The target is a glutaredoxin-like protein from an unclassified Coemansia.

Target sequence: MVAKRGAQRLMLTMFTHNRCQLCVHAKEALEHVRQQIPFDIKEVDIRKPGNEAWFEEYKHDVPVIHVNDEFLLWHRVDVAETVAKLQKIQESGSGQQSSAGPGDTRE

Starting antibody Fv, with VH and VL each numbered sequentially: VH: QVQLQQSGAELVKPGASVKISCKASGVSITNYAMNWVKQRPGKGLEWIGQIRPKFDLENYNGKFKGKATLTADKSSSTAYMQLSSLSSEDSAVYFCARERPPTRRGYKYYWGQGTSVTVSS VL: DIQMTQTTSSLSASLGDRVTISCRASQDIRVHVNWYQQKPDGTVKLLIYYSDDLYSGVPSRFSGSGSGTDYSLTISNLEQEDIATYFCQQRFDFPFTFGGGTKLEIK

A model of the two together, with the target as the first chain:
């Protein structure tokens, strides 16, 4: 287990595509969230070649946001609620755990 | 063969609290959302909220903030809902439901049998 | 909150009939609708998710349709075991609200 100092940053992944109006609104809201709690973010375009599994998983659901490879929320980003969720994840030590990720977990 | 077993019926006095359990037999709750739903006699269903045990993340219907508190014990695969400051309006059947979110393929959604709570003055 | 409306609170039909139960959302929910069956003994089961996807083990006489704000559940070739109350639920945004239910009785 890698127990990083309390400075370990939150890593968000936003699943999106180029014709998603809610995705535009979510990006804007996430910039406001970032003003209150620092995080890194990467975007995954589910329609790009190579992302077919993500397309099948999330084609009805974009925008989908993961934190540290775990599902956080979808569709709409409420700024205050998202800040509170990220703070709780950071305080609970969820960002300190080595994660198999939601994509690795199967039933 | 997945079963959600909820705790038995409760008869309680106004002002008291009650804690309802929901145990998953044969499977973990860690990577699932545990939903809670209220149904008053002759009424429809109301979503109370959900807990994601892996991160101890809760989402509440605003109508139930301060009324319901959701917790989970991953080691026993049991979710809990505590209802506080009970009144006659809290008399209802309460369901838990285990859900694998957010996925289209392999969607899993199972309901418990319900727990009756009766608040009598 | 997104409101879900089932305007028909009860209906009667004959064995072998085809019935359609409607559900309307107060805003676009992009097919994020579940349909549930509650039997008279109180047990609840999922029938349909994502508006038209049949849950595992549910008979094919059940089907769902709709998009945007308007959704429906159709039961073809009605059987005695279909006596139940049927609820829609949107899962687009928290809180995940239910419709008021439609009680189906068989003459």
């Amino acid at each position: 287990m890698v127990a990083k100092r309390g400075a370990q940053r939150l890593m968000l992944t936003m699943f999106t595509h180029n014709r998603c109006q809610l995705c535009v609104h979510a990006k804007e809201a996430l910039e406001h969230v970032r003003q209150q709690i620092p995080f890194d973010i990467k975007e995954v375009d589910i329609r790009k070649p190579g992302n077919e599994a993500w397309f099948e998983e999330y084609k009805h659901d974009v925008p989908v946001i993961h934190v540290n490879d775990e599902f956080l929320l979808w569709h709409r980003v409420d700024v205050a609620e998202t800040v509170a969720k990220l703070q709780k994840i950071q305080e609970s030590g969820s960002g300190q755990q080595s994660s198999a990720g939601p994509g690795d977990t199967r039933e | 063969q997945v079963q959600l077993q909820q705790s038995g019926a409760e008869l309680v006095k106004p002002g008291a609290s009650v804690k309802i359990s929901c145990k998953a037999s044969g499977v973990s709750i860690t990577n699932y959302a545990m939903n809670w739903v209220k149904q008053r006699p002759g009424k429809g269903l109301e979503w109370i909220g959900q807990i994601r045990p892996k991160f101890d993340l809760e989402n509440y219907n605003g109508k139930f903030k301060g009324k319901a508190t959701l917790t989970a014990d991953k080691s026993s695969s049991t979710a809990y809902m505590q209802l506080s400051s009970l009144s006659s309006e809290d008399s209802a059947v309460y369901f838990c439901a285990r859900e694998r979110p957010p996925t289209r393929r392999g969607y899993k959604y199972y309901w418990g049998q319900g727990t009756s709570v009766t608040v009598s003055s | 909150d997104i409101q879900m409306t089932q305007t028909t609170s009860s209906l009667s039909a004959s064995l072998g009939d085809r019935v359609t139960i409607s559900c309307r959302a107060s805003q676009d929910i992009r097919v994020h609708v579940n349909w549930y069956q509650q039997k008279p003994d109180g047990t609840v089961k999922l029938l349909i998710y994502y508006s038209d996807d049949l849950y595992s083990g549910v008979p094919s006489r059940f089907s769902g349709s709709g998009s945007g704000t308007d959704y429906s559940l159709t039961i073809s070739n009605l059987e005695q075991e279909d006596i139940a109350t049927y609820f829609c639920q949107q899962r687009f945004d928290f809180p995940f609200t239910f419709g008021g239910g439609t009680k189906l009785e068989i003459k």

All structures and outcomes here are computed rather than measured, and real binding may differ.

## Round 1

We begin with VH R52Y, P102F and T103S, plus VL R30G. VH Arg52 and VL Arg30 hydrogen-bond to the target backbone at Phe71 and Val62, respectively. VH Pro102 rests against target Phe71 and Trp74, while VH Thr103 grazes Glu57.

This variant is predicted to be a poorer binder than the start, which remains the current lead. It has no reliable pose, so the cause is unclear.

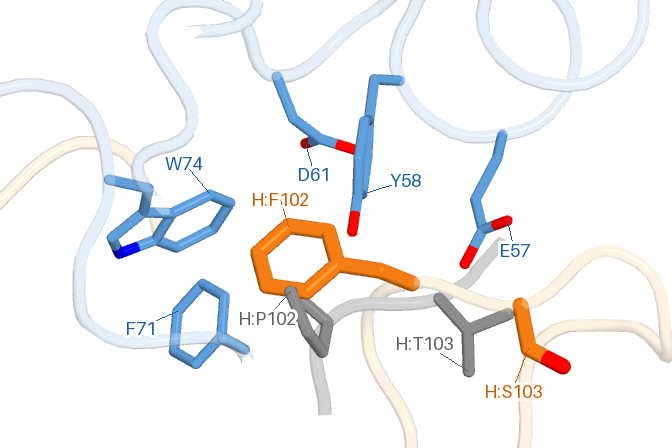
VH P102F and T103S near target Glu57, Phe71 and Trp74, with old side chains gray, new ones orange and target residues blue. Only one of the repeated predictions is pictured each time, with dashes for its possible hydrogen bonds; only those that persist from model to model count as bonds in the text.

## Round 2

Next come VH Y32W, R52D and L57R. The old residues contact target Glu107, Phe71 and Lys88, respectively.

The variant loses much of its predicted affinity, and its placement is uncertain. Arginine beside target Lys88 may be repelled, and aspartate cannot donate the hydrogen bond that VH Arg52 supplies.

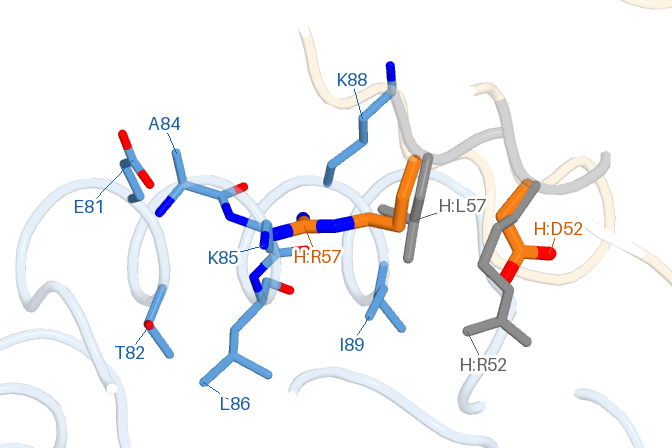
VH L57R and R52D laid onto the earlier pose, near target Glu81, Lys85 and Lys88.

## Round 3

We combine VH T103S and Y107R with VL F94L. Of the old residues, only VH Thr103 reaches the target, lightly, at Glu57.

With these in place, the target is predicted to be engaged better, and all three carry forward. VH Ser103 grazes target Glu57 and Tyr58, and the other two make no lasting contact. Elsewhere, VH Lys54 gains a backbone hydrogen bond with target Ser94. These small changes do not clearly explain the gain.

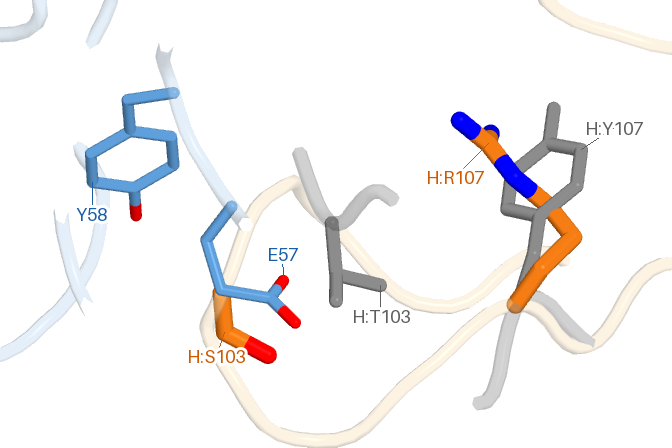
VH T103S and Y107R with target Glu57 and Tyr58, the old binder laid onto the new pose.

## Round 4

The replacements are VH N31F and K54P with VL R30Y and Y50F. VH Asn31 has no regular partner, but VH Lys54 forms a salt bridge with target Glu70. VL Arg30 and Tyr50 hydrogen-bond to target Val62 and Asp61.

The variant is modelled as a severely compromised binder with no dependable pose. Losing the lysine's charge and the tyrosine's hydroxyl may leave two target carboxylates short of partners.

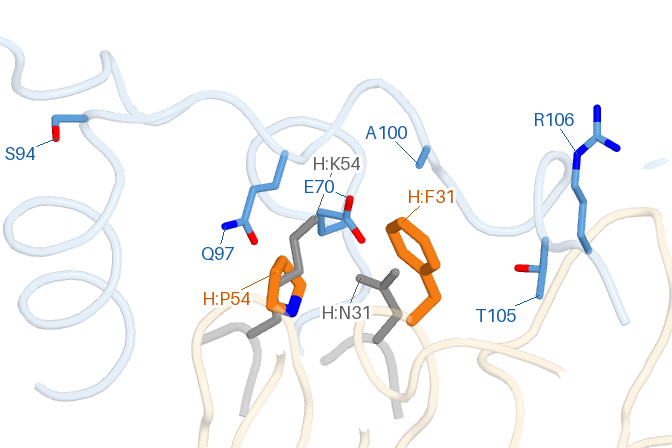
VH K54P and N31F near target Glu70, Ser94 and Arg106.

## Round 5

We try VH R105Y with VL R30Y and Y50W. VH Arg105 pairs with target Glu70 but also lies near the like charge of target Arg106. The two VL residues bond to target Val62 and Asp61.

The predicted outcome is a loss of binding. VL Trp50 keeps the bond to target Asp61 and spreads onto Glu57 and His60, but neither new tyrosine holds a contact, and VL His32 leaves target Trp74. The lost interactions may outweigh the larger ring's packing.

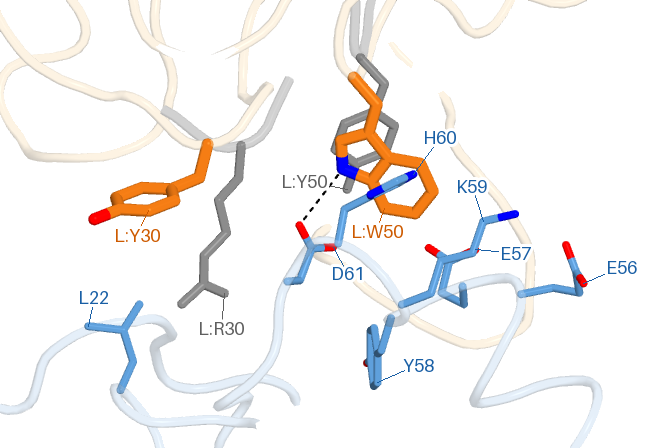
VL Y50W and R30Y near target Glu57, His60 and Asp61.

## Round 6

Consider VH D56P, L57P and R105N. VH Asp56 makes a backbone hydrogen bond with target Lys88, VH Leu57 lies against the same helix at Lys85, Lys88 and Ile89, and VH Arg105 pairs with target Glu70.

If we introduce these, we can expect far looser binding. No clear pose emerges. Proline restricts the backbone and lacks an amide hydrogen, so two in a row may distort CDR-H2.

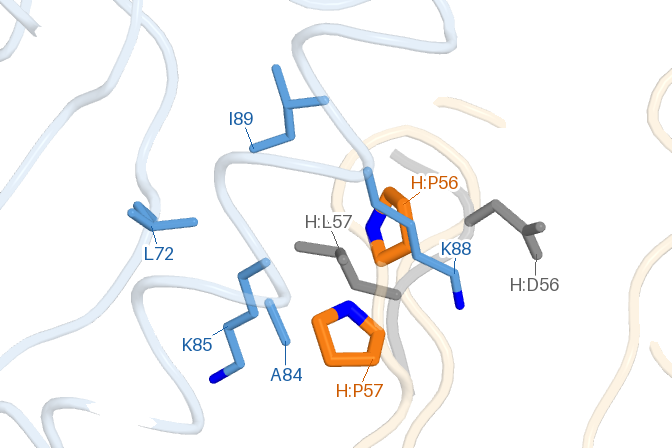
VH L57P and D56P laid onto the earlier pose, beside target Lys85, Lys88 and Ile89.

## Round 7

We pair VH A33E with VL V31I. The alanine has no lasting contact, while the valine leans on target His60.

The prediction is a better binder, which becomes the current lead. VH Glu33 grazes target Phe71, and VL Ile31 stays on target His60, where its extra carbon may improve the fit. VL Asp93 also gains contact with target Arg76, although some VH contacts disappear. Neither replacement can be credited alone.

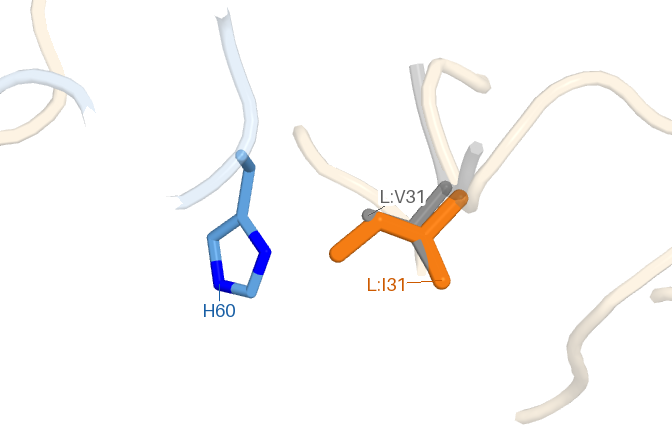
VL V31I beside target His60.

## Round 8

VH V27P and R100K alter residues that only brush the target's tail, at Glu107 and Asp104.

The variant roughly keeps its predicted affinity, and the current lead stays. Both light contacts vanish, suggesting that they contribute little.

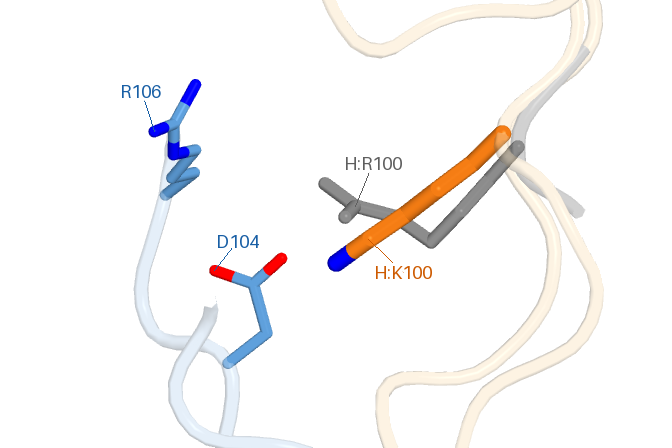
VH R100K near target Asp104 and Arg106.

## Round 9

Now we make VH P101V and P102S with VL R91S. Both prolines rest on target Phe71, the second also on Trp74. VL Arg91 skims target Trp74 and His75.

With these in place, modelled engagement improves, giving a new current lead. VH Val101 keeps its packing, the serines touch only lightly, and VH Arg107 settles against target Trp74. VL His32 loses its hydrogen bonds to target His60 and His75. A less rigid CDR-H3 might help, but the contacts offer no clear explanation.

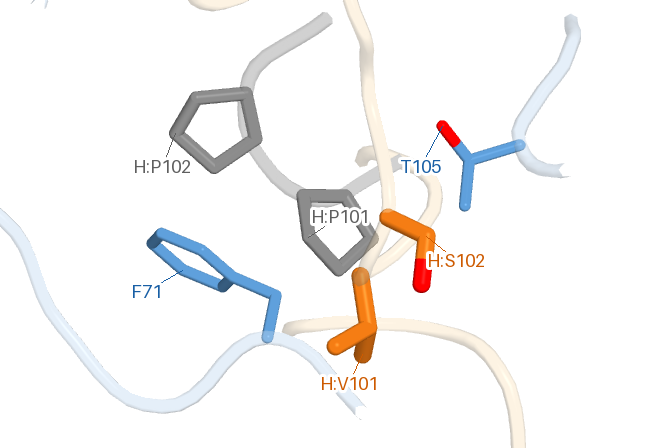
VH P102S and P101V near target Phe71 and Thr105, the old binder laid onto the new pose.

## Round 10

We test VH V101N, S102D and R104L with VL Y50Q. VH Val101 and, faintly, Ser102 meet target Phe71, while VH Arg104 forms a salt bridge with target Glu57. VL Tyr50 contacts target His60 and Asp61.

In the prediction, this variant behaves as a much weaker binder without a settled pose. Removing a positive charge and adding a negative one probably suits this acidic patch poorly.

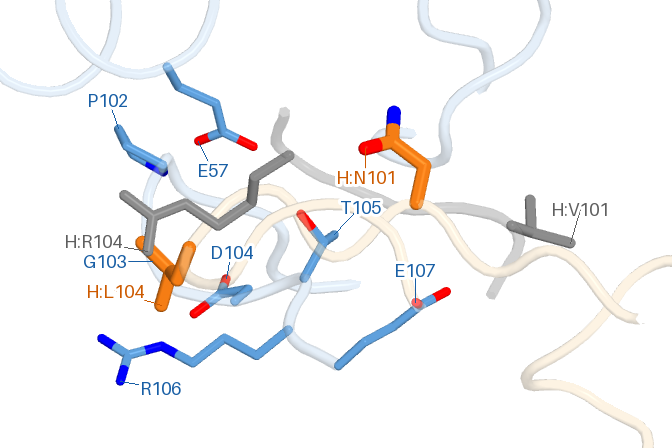
VH R104L and V101N laid onto the earlier pose, near target Glu57, Asp104 and Arg106.

## Round 11

This round combines VH F55M and E58Y with VL R30T and H32M. VH Phe55 covers target Ile89, Ser92 and Ser94, and VH Glu58 grazes Lys85. VL Arg30 bonds to target Val62, while VL His32 nestles among target His60, Trp74 and His75 and bonds to Asp61.

The computed outcome is a large loss of binding. New contacts cannot be read reliably, but giving up a well-packed ring on each chain may be costly.

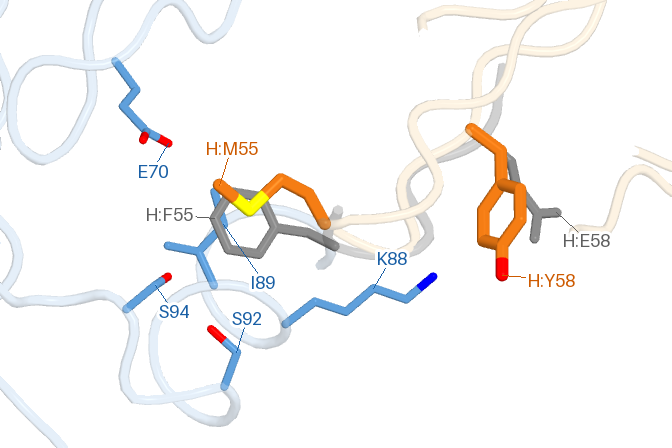
VH F55M and E58Y laid onto the earlier pose, near target Lys88, Ile89 and Ser92.

## Round 12

The replacements are VH S28T, E99M, S102P and Y109S. Only VH Ser102 has a regular contact, a faint one with target Phe71.

If we introduce them, we can expect tighter binding, and all four carry forward. The pose shifts, and the restored VH Pro102 sits against target Tyr58, Asp61, Phe71 and Trp74. VL Leu94 and Phe96 take over from VH Arg107 and VL His32 on that tryptophan. VL His32 regains its bond to target His60, while VL Arg30 loses its bond to Val62.

Proline's compact ring plausibly suits this aromatic patch. Yet its removal accompanies a predicted gain in round 9, so the other replacements, though making no lasting contact, may help position it.

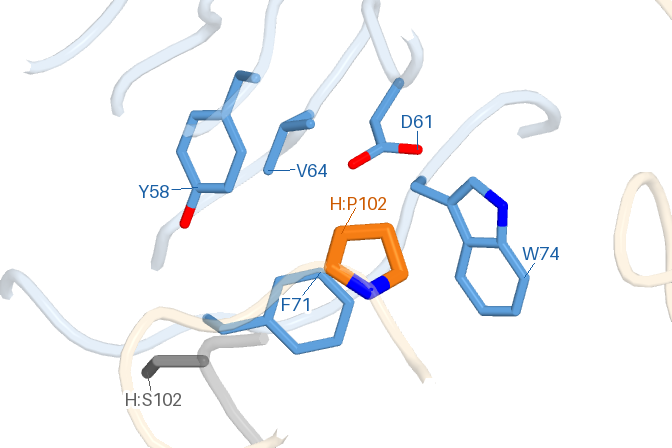
VH S102P among target Tyr58, Asp61, Phe71 and Trp74, the old binder laid onto the new pose.

## Round 13

We try VH R52Y, E58Y and P102I with VL I31L. VH Arg52 bonds to the target backbone at Phe71 and Leu72, VH Glu58 brushes target Lys85, and VH Pro102 occupies the aromatic patch. VL Ile31 meets target His60.

This is predicted to be a far poorer binder than the current lead, with no trustworthy pose. As in round 1, losing VH Arg52 coincides with enlarging VH position 102, and either could be responsible.

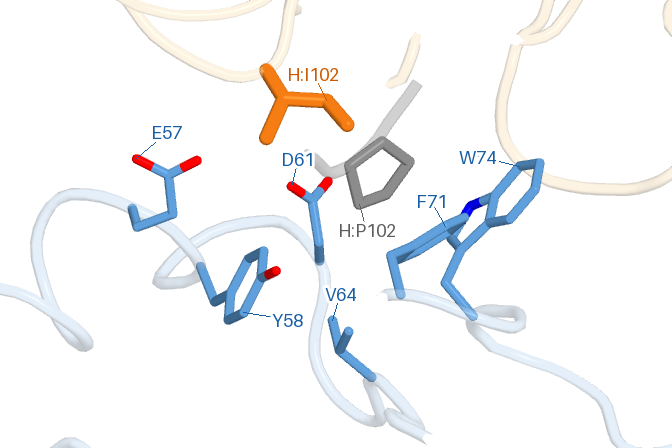
VH P102I laid onto the earlier pose, among target Tyr58, Phe71 and Trp74.

## Round 14

Next are VH T28Y, N59R and R104H with VL Y50K. VH Thr28 has no regular partner, VH Asn59 bonds to target Lys85, and VH Arg104 lies against target Trp54 and Glu57. VL Tyr50 contacts target His60 and Asp61.

The variant's predicted affinity falls sharply, and its pose is unresolved. Repulsion between VH Arg59 and target Lys85 is one possible cause, and lost packing at VH 104 or VL 50 is another.

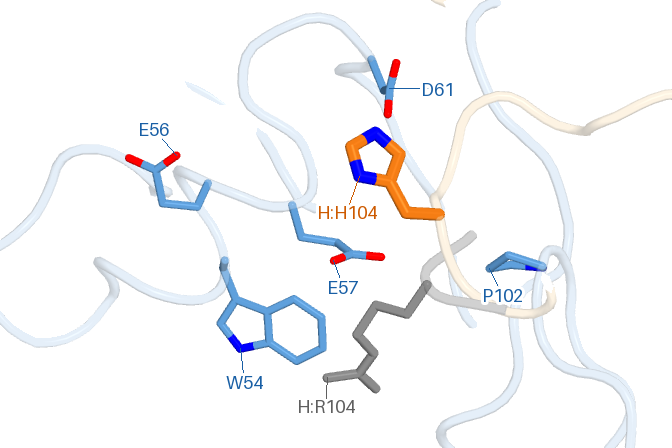
VH R104H near target Trp54, Glu56 and Glu57.

## Round 15

We make VH T28S with VL I31V and H32N. The threonine has no lasting contact. Both VL residues rest on target His60, and the histidine also meets His75 and hydrogen-bonds to His60 and Asp61.

With these in place, the target is predicted to be engaged about as well, so the current lead stays. The smaller VL residues touch only lightly, but VL Arg30 gains hydrogen bonds to target Val62 and His75, which may compensate.

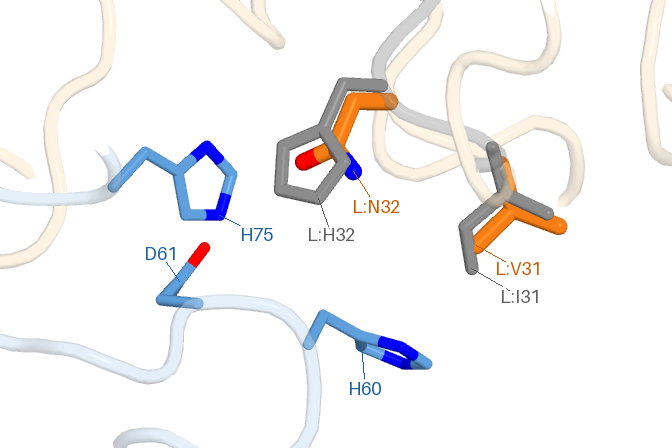
VL H32N and I31V beside target His60, Asp61 and His75.

## What the predictions favor

The best design comes from round 12 and is predicted to bind far better than the start. It carries VH S28T, A33E, E99M, P101V, T103S, Y107R and Y109S, with VL V31I, R91S and F94L.

Final sequence: VH: QVQLQQSGAELVKPGASVKISCKASGVTITNYEMNWVKQRPGKGLEWIGQIRPKFDLENYNGKFKGKATLTADKSSSTAYMQLSSLSSEDSAVYFCARMRVPSRRGRKSYWGQGTSVTVSS VL: DIQMTQTTSSLSASLGDRVTISCRASQDIRIHVNWYQQKPDGTVKLLIYYSDDLYSGVPSRFSGSGSGTDYSLTISNLEQEDIATYFCQQSFDLPFTFGGGTKLEIK

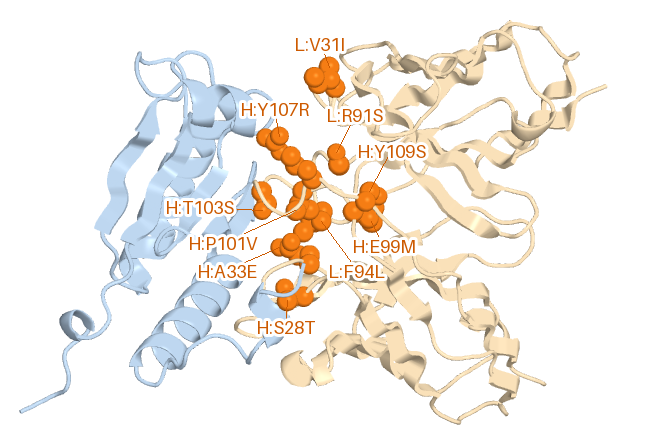
The final complex, with the target pale blue, the binder pale orange and side chains that differ from the start as orange spheres.

This confidently modelled interface favors nonpolar packing around target Phe71 and Trp74, supplied by compact VH Pro102 and by VL Leu94 and Phe96. VH Phe55 and Leu57 cover the target helix around Lys88, and VL Phe92 covers target Leu22 and His75.

Around these patches, the predictions favor complementary charges: VH Lys54 for target Glu70, VH Arg104 and Arg107 near target Glu57, VH Asp56 for target Lys88, and VL Asp93 for target Arg76. Hydrogen bonds link VH Arg52 to the target backbone, VH Asn59 to target Lys85, and VL Tyr50 and His32 to target Asp61, although asparagine appears tolerable at VL 32.

Because the replacements come in groups, the warnings are tentative. The predictions favor keeping VH Arg52 and VL Arg30 and Tyr50, and avoiding new prolines in CDR-H2, bulky or acidic residues at VH 102, and positive charges facing target Lys85 and Lys88.